# Swapping side chains on a minibinder for an antitoxin protein

The target is an antitoxin Xre/MbcA/ParS-like toxin-binding domain-containing protein from Alphaproteobacteria.

Target sequence: MSKRQVENVLTQKEAQALCRAALRLLKNWELTDAEAQIVLGCNEIAFGNEQQSPSEDMLLRAHLLLGIHTQLRVLFVDKRRGYQWVRKPNQIFSGMSALEVMMQRGVEGILQVKEYLEAENAH

Starting binder: MSEEEEEEEEELNNEILAIYTSSYIRRAKERGDKKAVFIAELLKKLATSSDKVPLFIKFLQKLQ

Predicted complex (target, then binder):
Amino acid sequence: MSKRQVENVLTQKEAQALCRAALRLLKNWELTDAEAQIVLGCNEIAFGNEQQSPSEDMLLRAHLLLGIHTQLRVLFVDKRRGYQWVRKPNQIFSGMSALEVMMQRGVEGILQVKEYLEAENAH
Amino acid sequence: MSEEEEEEEEELNNEILAIYTSSYIRRAKERGDKKAVFIAELLKKLATSSDKVPLFIKFLQKLQ
Repeated sequence: MSKRQVENVLTQKEAQALCRAALRLLKNWELTDAEAQIVLGCNEIAFGNEQQSPSEDMLLRAHLLLGIHTQLRVLFVDKRRGYQWVRKPNQIFSGMSALEVMMQRGVEGILQVKEYLEAENAH
Repeated sequence: MSEEEEEEEEELNNEILAIYTSSYIRRAKERGDKKAVFIAELLKKLATSSDKVPLFIKFLQKLQ
């Protein structure tokens, strides 16, 4: 999966909307602004007021995070359990939470979490 | 679960669906794939009238 793949299929308006959707998702996961900035790889969180194009890296992160969201919604009937799962320490991640993995490892961490959830949903 | 949390989730899921369907439909039109356009528009209508929006988003992400 590449940054150019995601950038090439979205217009600038769609890319901005994707990143806004990812920010709303992170708010639903109850991330602080600082945590959200780290996960998205950005220095500021603008809810539409700073309309610059998202970086390729931020766009890829947003795309992967929204993929995690869909996996959690399939995996957990109760949406609140899915939101809480993100912060729960997990032995699959050596005692770290999924959030900690995503914050520490950037895109690779977000992908690791997404792939784990995909495997869980595949059985 | 509060009504506000349910509405926020629904709005989020609908927004995500709109982004991916807009991209897919535009690209299908550019390649002249009228069947893909018809199917995608139909699926969008069905997804927004049910609780299956996350499943359709997952499907569209795989088609990228």

The structures and binding effects below, however plausible, are computed rather than measured.

## Mutant 1

Q: Does predicted binding get worse or better with the binder swap E11→L?

A: Most likely neither, so the starting design remains the baseline. Leucine gives up a salt bridge to target R24 and only grazes it, suggesting this bridge is dispensable.

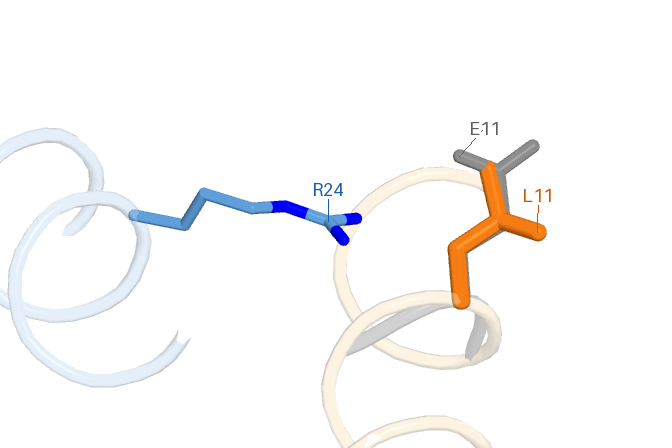
E11→L beside target R24, with the old side chain gray, the new one orange and the target blue. Throughout, dashed lines are the polar contacts of just the one model drawn; the text goes by what most predictions agree on, which may be fewer bonds.

## Mutant 2

Q: Does Y20→Q with I57→V weaken or strengthen the association?

A: Weakens it greatly, by prediction. In the baseline, binder Y20 rests against target L18 and H63 and hydrogen-bonds to the histidine, while binder I57 meets target T70. The mutant cannot be placed reliably. Both swaps shrink side chains, so lost packing is a plausible cause.

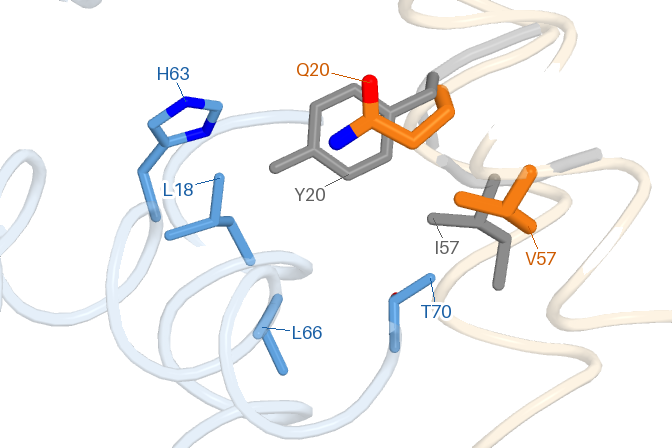
Y20→Q and I57→V with target L18, H63, L66 and T70.

## Mutant 3

Q: Is L12→F with K58→L positive, negative or null for affinity?

A: Positive, as modelled, and both swaps enter the baseline. On helix 1, phenylalanine keeps leucine's contacts with target A21, R24 and L25 and also touches H69. On helix 3, a barely engaged lysine becomes a leucine lying against target T70, Q71 and V74. Either swap may help by burying more nonpolar surface.

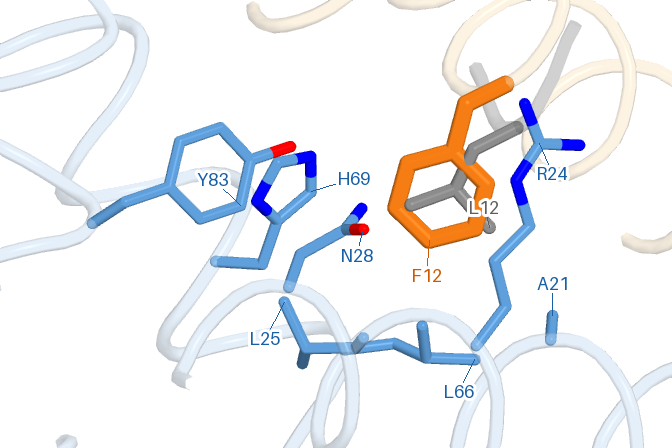
L12→F among target A21, R24, L25 and H69.

## Mutant 4

Q: What's the verdict on R26→N with Q61→Y?

A: Unfavourable, with weaker predicted binding. Binder R26 forms a salt bridge with target E14, hydrogen-bonds to the V9 backbone and touches T11; the shorter asparagine scarcely reaches E14. Tyrosine keeps glutamine's contact with target H63, adds hydrogen bonds to it and reaches G67 and K114, apparently without compensating.

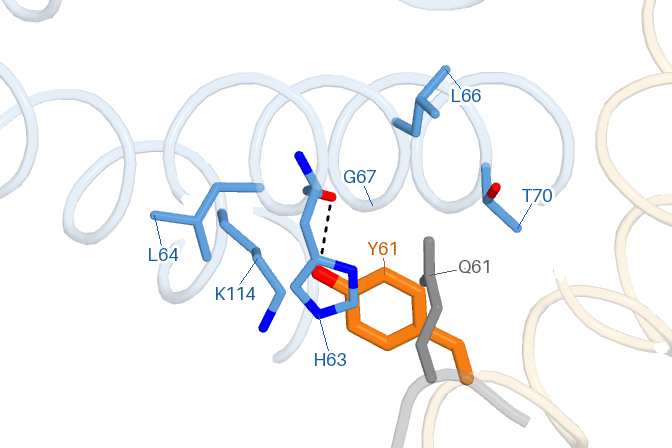
Q61→Y near target H63, G67 and K114.

## Mutant 5

Q: Is S23→V with P54→V a downgrade from the baseline?

A: No, a predicted upgrade, and both swaps carry forward. Binder V23 trades hydrogen bonds with target V9 and E14 for packing against L10 and E14, which may suit a nonpolar side chain. Binder V54 touches target R73, as proline does. Elsewhere, binder Q61 gains hydrogen bonds to target T70 and the L66 backbone, while binder S22 loses its bond to target E14.

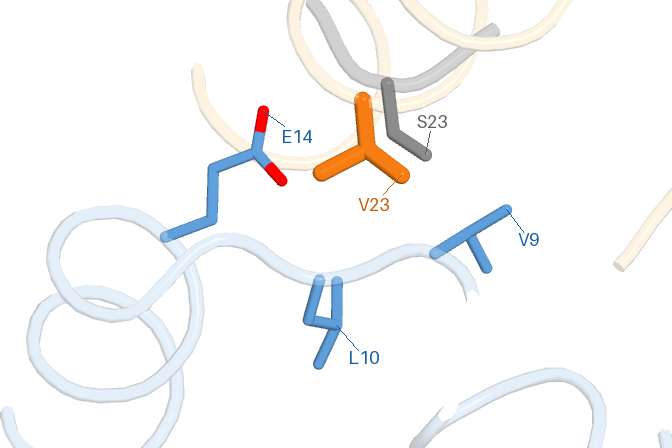
S23→V beside target V9, L10 and E14.

## Mutant 6

Q: E9→D with Q64→I: tighter, looser or the same binding?

A: About the same, as computed, so neither is kept. Aspartate preserves the salt bridges to target R73 and K79 but loses the hydrogen bond to Y83. At the binder's tail, glutamine touches target M1, whereas isoleucine only skims V9 and H63.

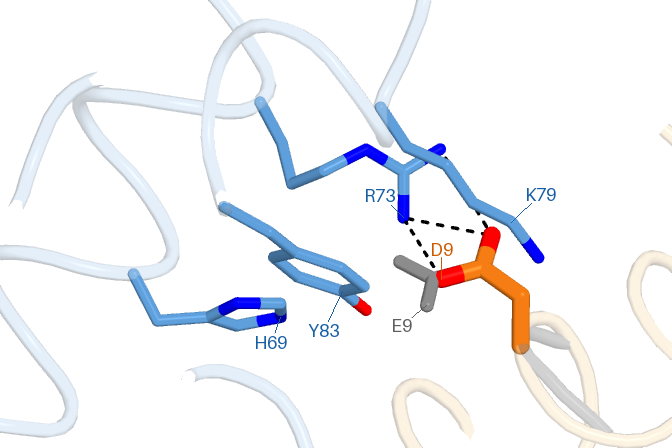
E9→D with target R73, K79 and Y83.

## Mutant 7

Q: Does binding get worse or better with E5→K and V23→S?

A: Worse, the prediction says. Lysine replaces a salt bridge to target R80 with a nearby like charge, and serine largely abandons valine's packing against target L10 and E14. Either could account for the decline.

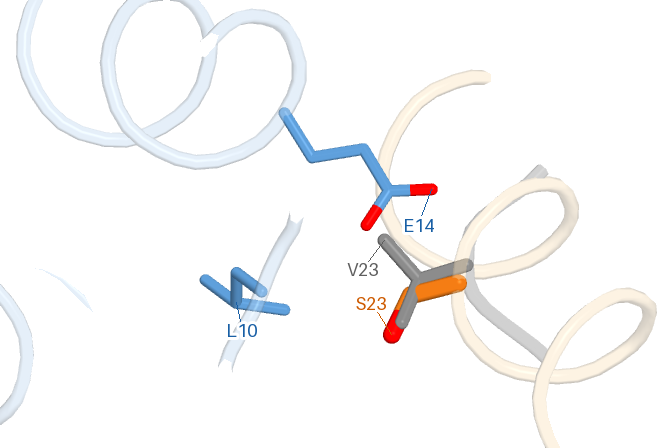
V23→S beside target L10 and E14.

## Mutant 8

Q: Does R26→I weaken or strengthen the association?

A: Weakens it, as modelled. Isoleucine cannot reproduce arginine's salt bridge to target E14 or hydrogen bond to the V9 backbone, and the T11 contact disappears too. Binder S22 regains its bond to target E14, but this lone swap shows the predictions prefer arginine.

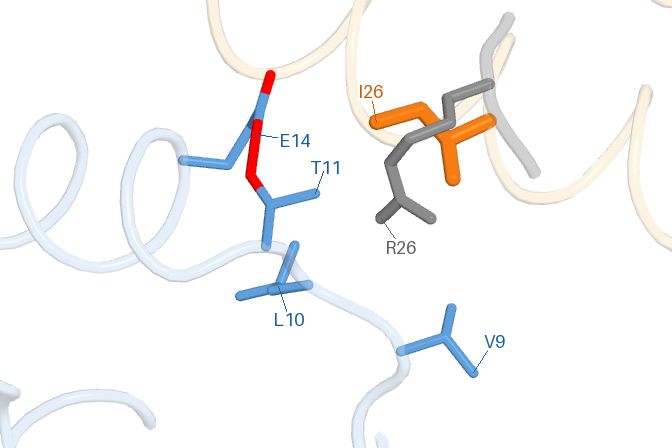
R26→I with target V9, T11 and E14.

## Mutant 9

Q: How does E8→M with R26→Y rate for affinity: positive, negative or null?

A: Negative, by prediction. Binder position 8 bonds to target R24 through its own backbone, which methionine retains. Tyrosine leans on target V9 but loses arginine's salt bridge and hydrogen bond, making it the likelier cause.

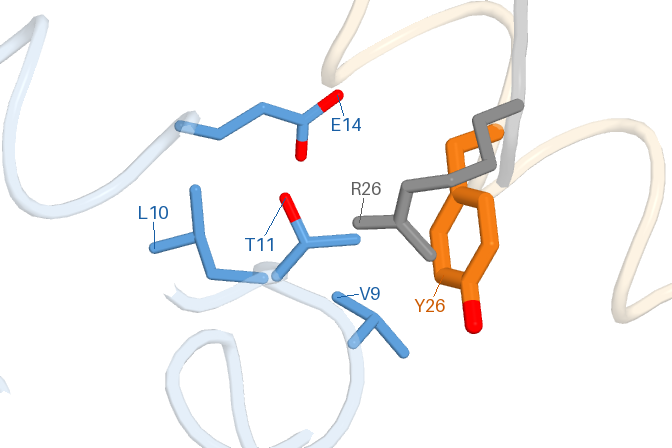
R26→Y near target V9, T11 and E14.

## Mutant 10

Q: What's the verdict on I16→Q with I19→Y?

A: Very unfavourable, with far weaker predicted binding and no dependable bound structure. In the baseline's first helix, I16 meets target L66, and I19 meets target A17 and L18. A polar glutamine and a bulky tyrosine may fit this nonpolar patch poorly.

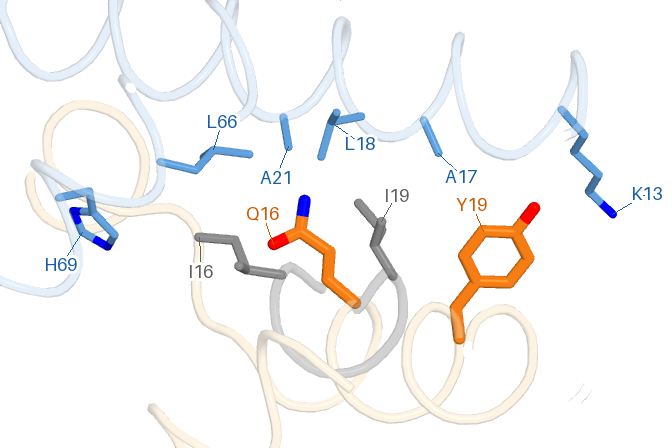
I16→Q and I19→Y laid onto the baseline's pose, near target A17, L18 and L66.

## Mutant 11

Q: Should F12→L with V54→F be considered a downgrade?

A: Yes, a predicted downgrade. The local contacts don't explain it: leucine touches the same target residues as binder F12, and binder F54 adds target T70 and V74 to R73. Farther away, binder Y20 loses its packing with target L18 and hydrogen bond to H63, hinting at a shifted fit.

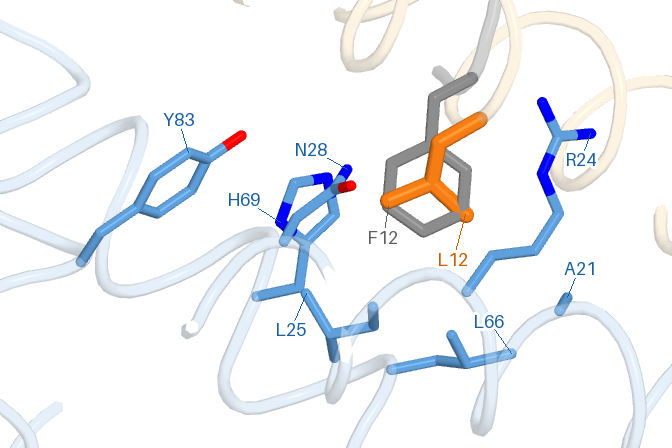
F12→L among target A21, R24, L25 and H69.

## Mutant 12

Q: Is binding tighter, looser or the same with I16→K and I19→T?

A: Much looser, as computed, and the binder's placement becomes uncertain. The swaps introduce a charge where isoleucine meets target L66 and a hydroxyl where it meets A17 and L18. Burying those groups is probably costly.

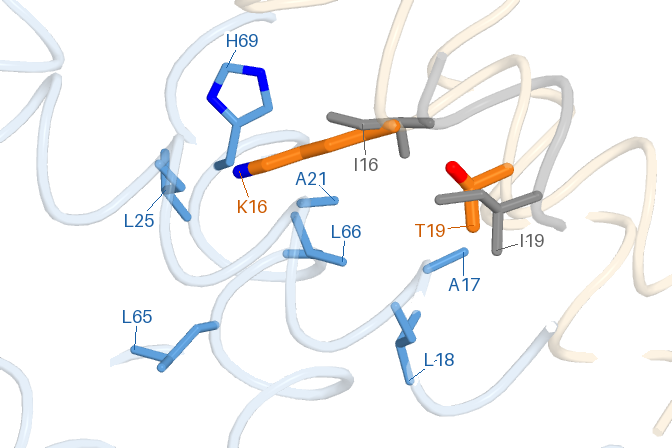
I16→K and I19→T laid onto the baseline's pose, near target A17, L18 and L66.

## Mutant 13

Q: Does I19→V make binding worse or better?

A: Most likely neither, according to the prediction, so isoleucine stays. Valine still sits against target A17 and L18, suggesting that a slightly smaller nonpolar side chain suffices.

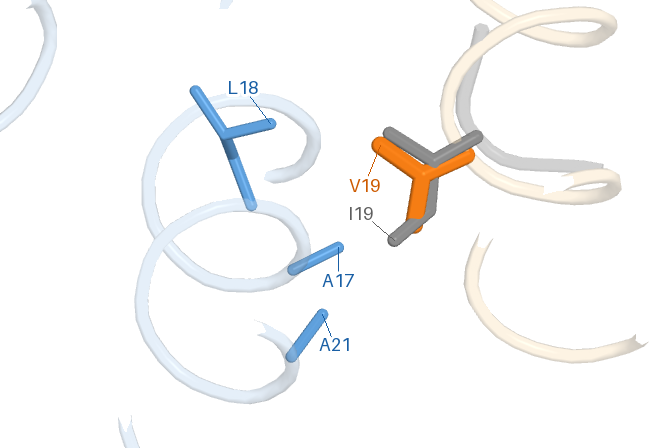
I19→V beside target A17, L18 and A21.

## Mutant 14

Q: Does E9→I with F12→D weaken or strengthen the association?

A: Weakens it sharply, as modelled. Isoleucine touches target N28 and Y83 but forfeits the salt bridges to R73 and K79. Aspartate pairs with target R24 but leaves A21, L25 and H69. Binder E10 picks up the lost bridges, so the missing packing at position 12 may be the greater cost.

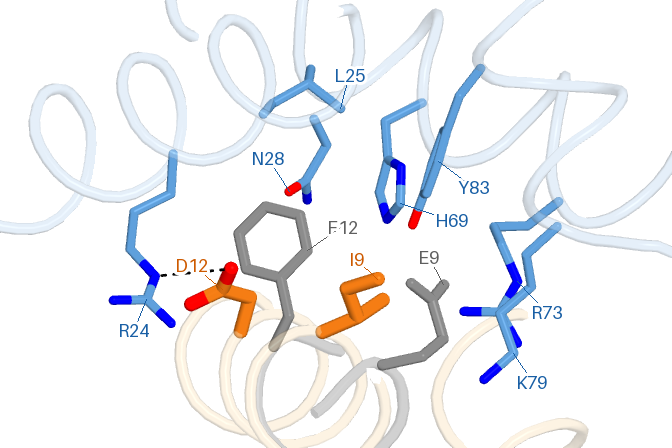
E9→I and F12→D with target R24, L25, H69, R73, K79 and Y83.

## Mutant 15

Q: Is Q64→F positive, negative or null for affinity?

A: Positive, by prediction, and it joins the baseline. The binder's terminal residue moves from touching target M1 to lying against L10 and H63, where a broad aromatic ring plausibly buries more surface.

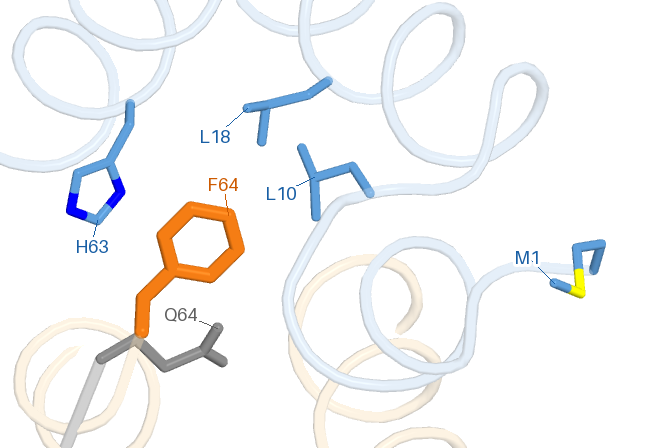
Q64→F with target M1, L10 and H63.

## Mutant 16

Q: What's the verdict on V53→A with F64→I?

A: Unfavourable, with weaker binding expected. Binder position 53 has no lasting target contact either way. Isoleucine loses the ring's contacts with target L10 and H63 and only brushes V9. That is the likelier cause, although alanine could affect the binder's own fold.

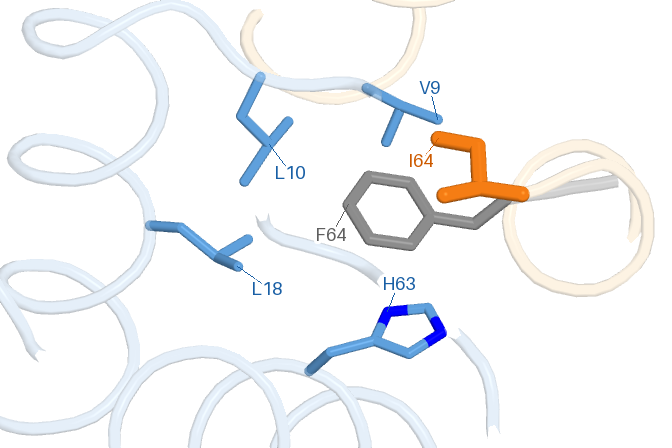
F64→I near target V9, L10 and H63.

## What this target wants

The best design is mutant 15, which carries L12→F, S23→V, P54→V, K58→L and Q64→F. It is predicted to bind far better than the starting design, with a confidently modelled interface.

Final binder: MSEEEEEEEEEFNNEILAIYTSVYIRRAKERGDKKAVFIAELLKKLATSSDKVVLFILFLQKLF

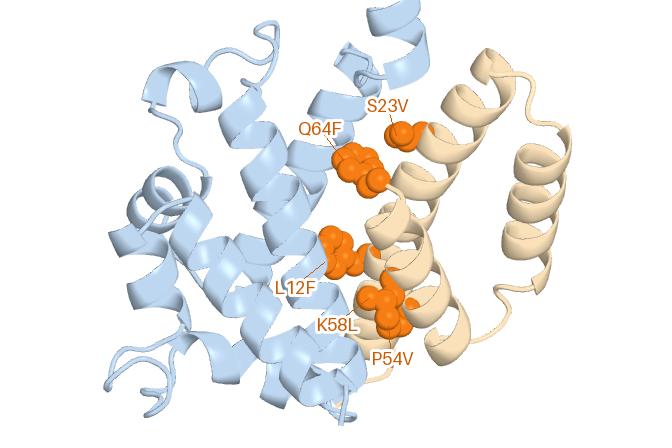
The final complex, with the target pale blue, the binder pale orange and the changed side chains as orange spheres.

The predictions favor a largely nonpolar face on binder helix 1: phenylalanine at 12 against target A21 and L25, isoleucine at 16 against L66, isoleucine or valine at 19 against A17 and L18, tyrosine at 20 against L18 and H63, and valine at 23 against L10. On helix 3, binder V54, I57 and L58 cover target R73 and T70, while binder Q61 supplies hydrogen bonds. Phenylalanine at 64, against target L10 and H63, is the only gain isolated by a single swap.

Around that face, the predictions favor complementary charges: arginine at binder position 26 for target E14, and acidic residues at 5 and 9 for target R80, R73 and K79. They disfavor replacing binder R26 and, on evidence from paired swaps, putting polar or charged groups at 12, 16 or 19, shrinking 20 and 57 together, or placing lysine near target R80.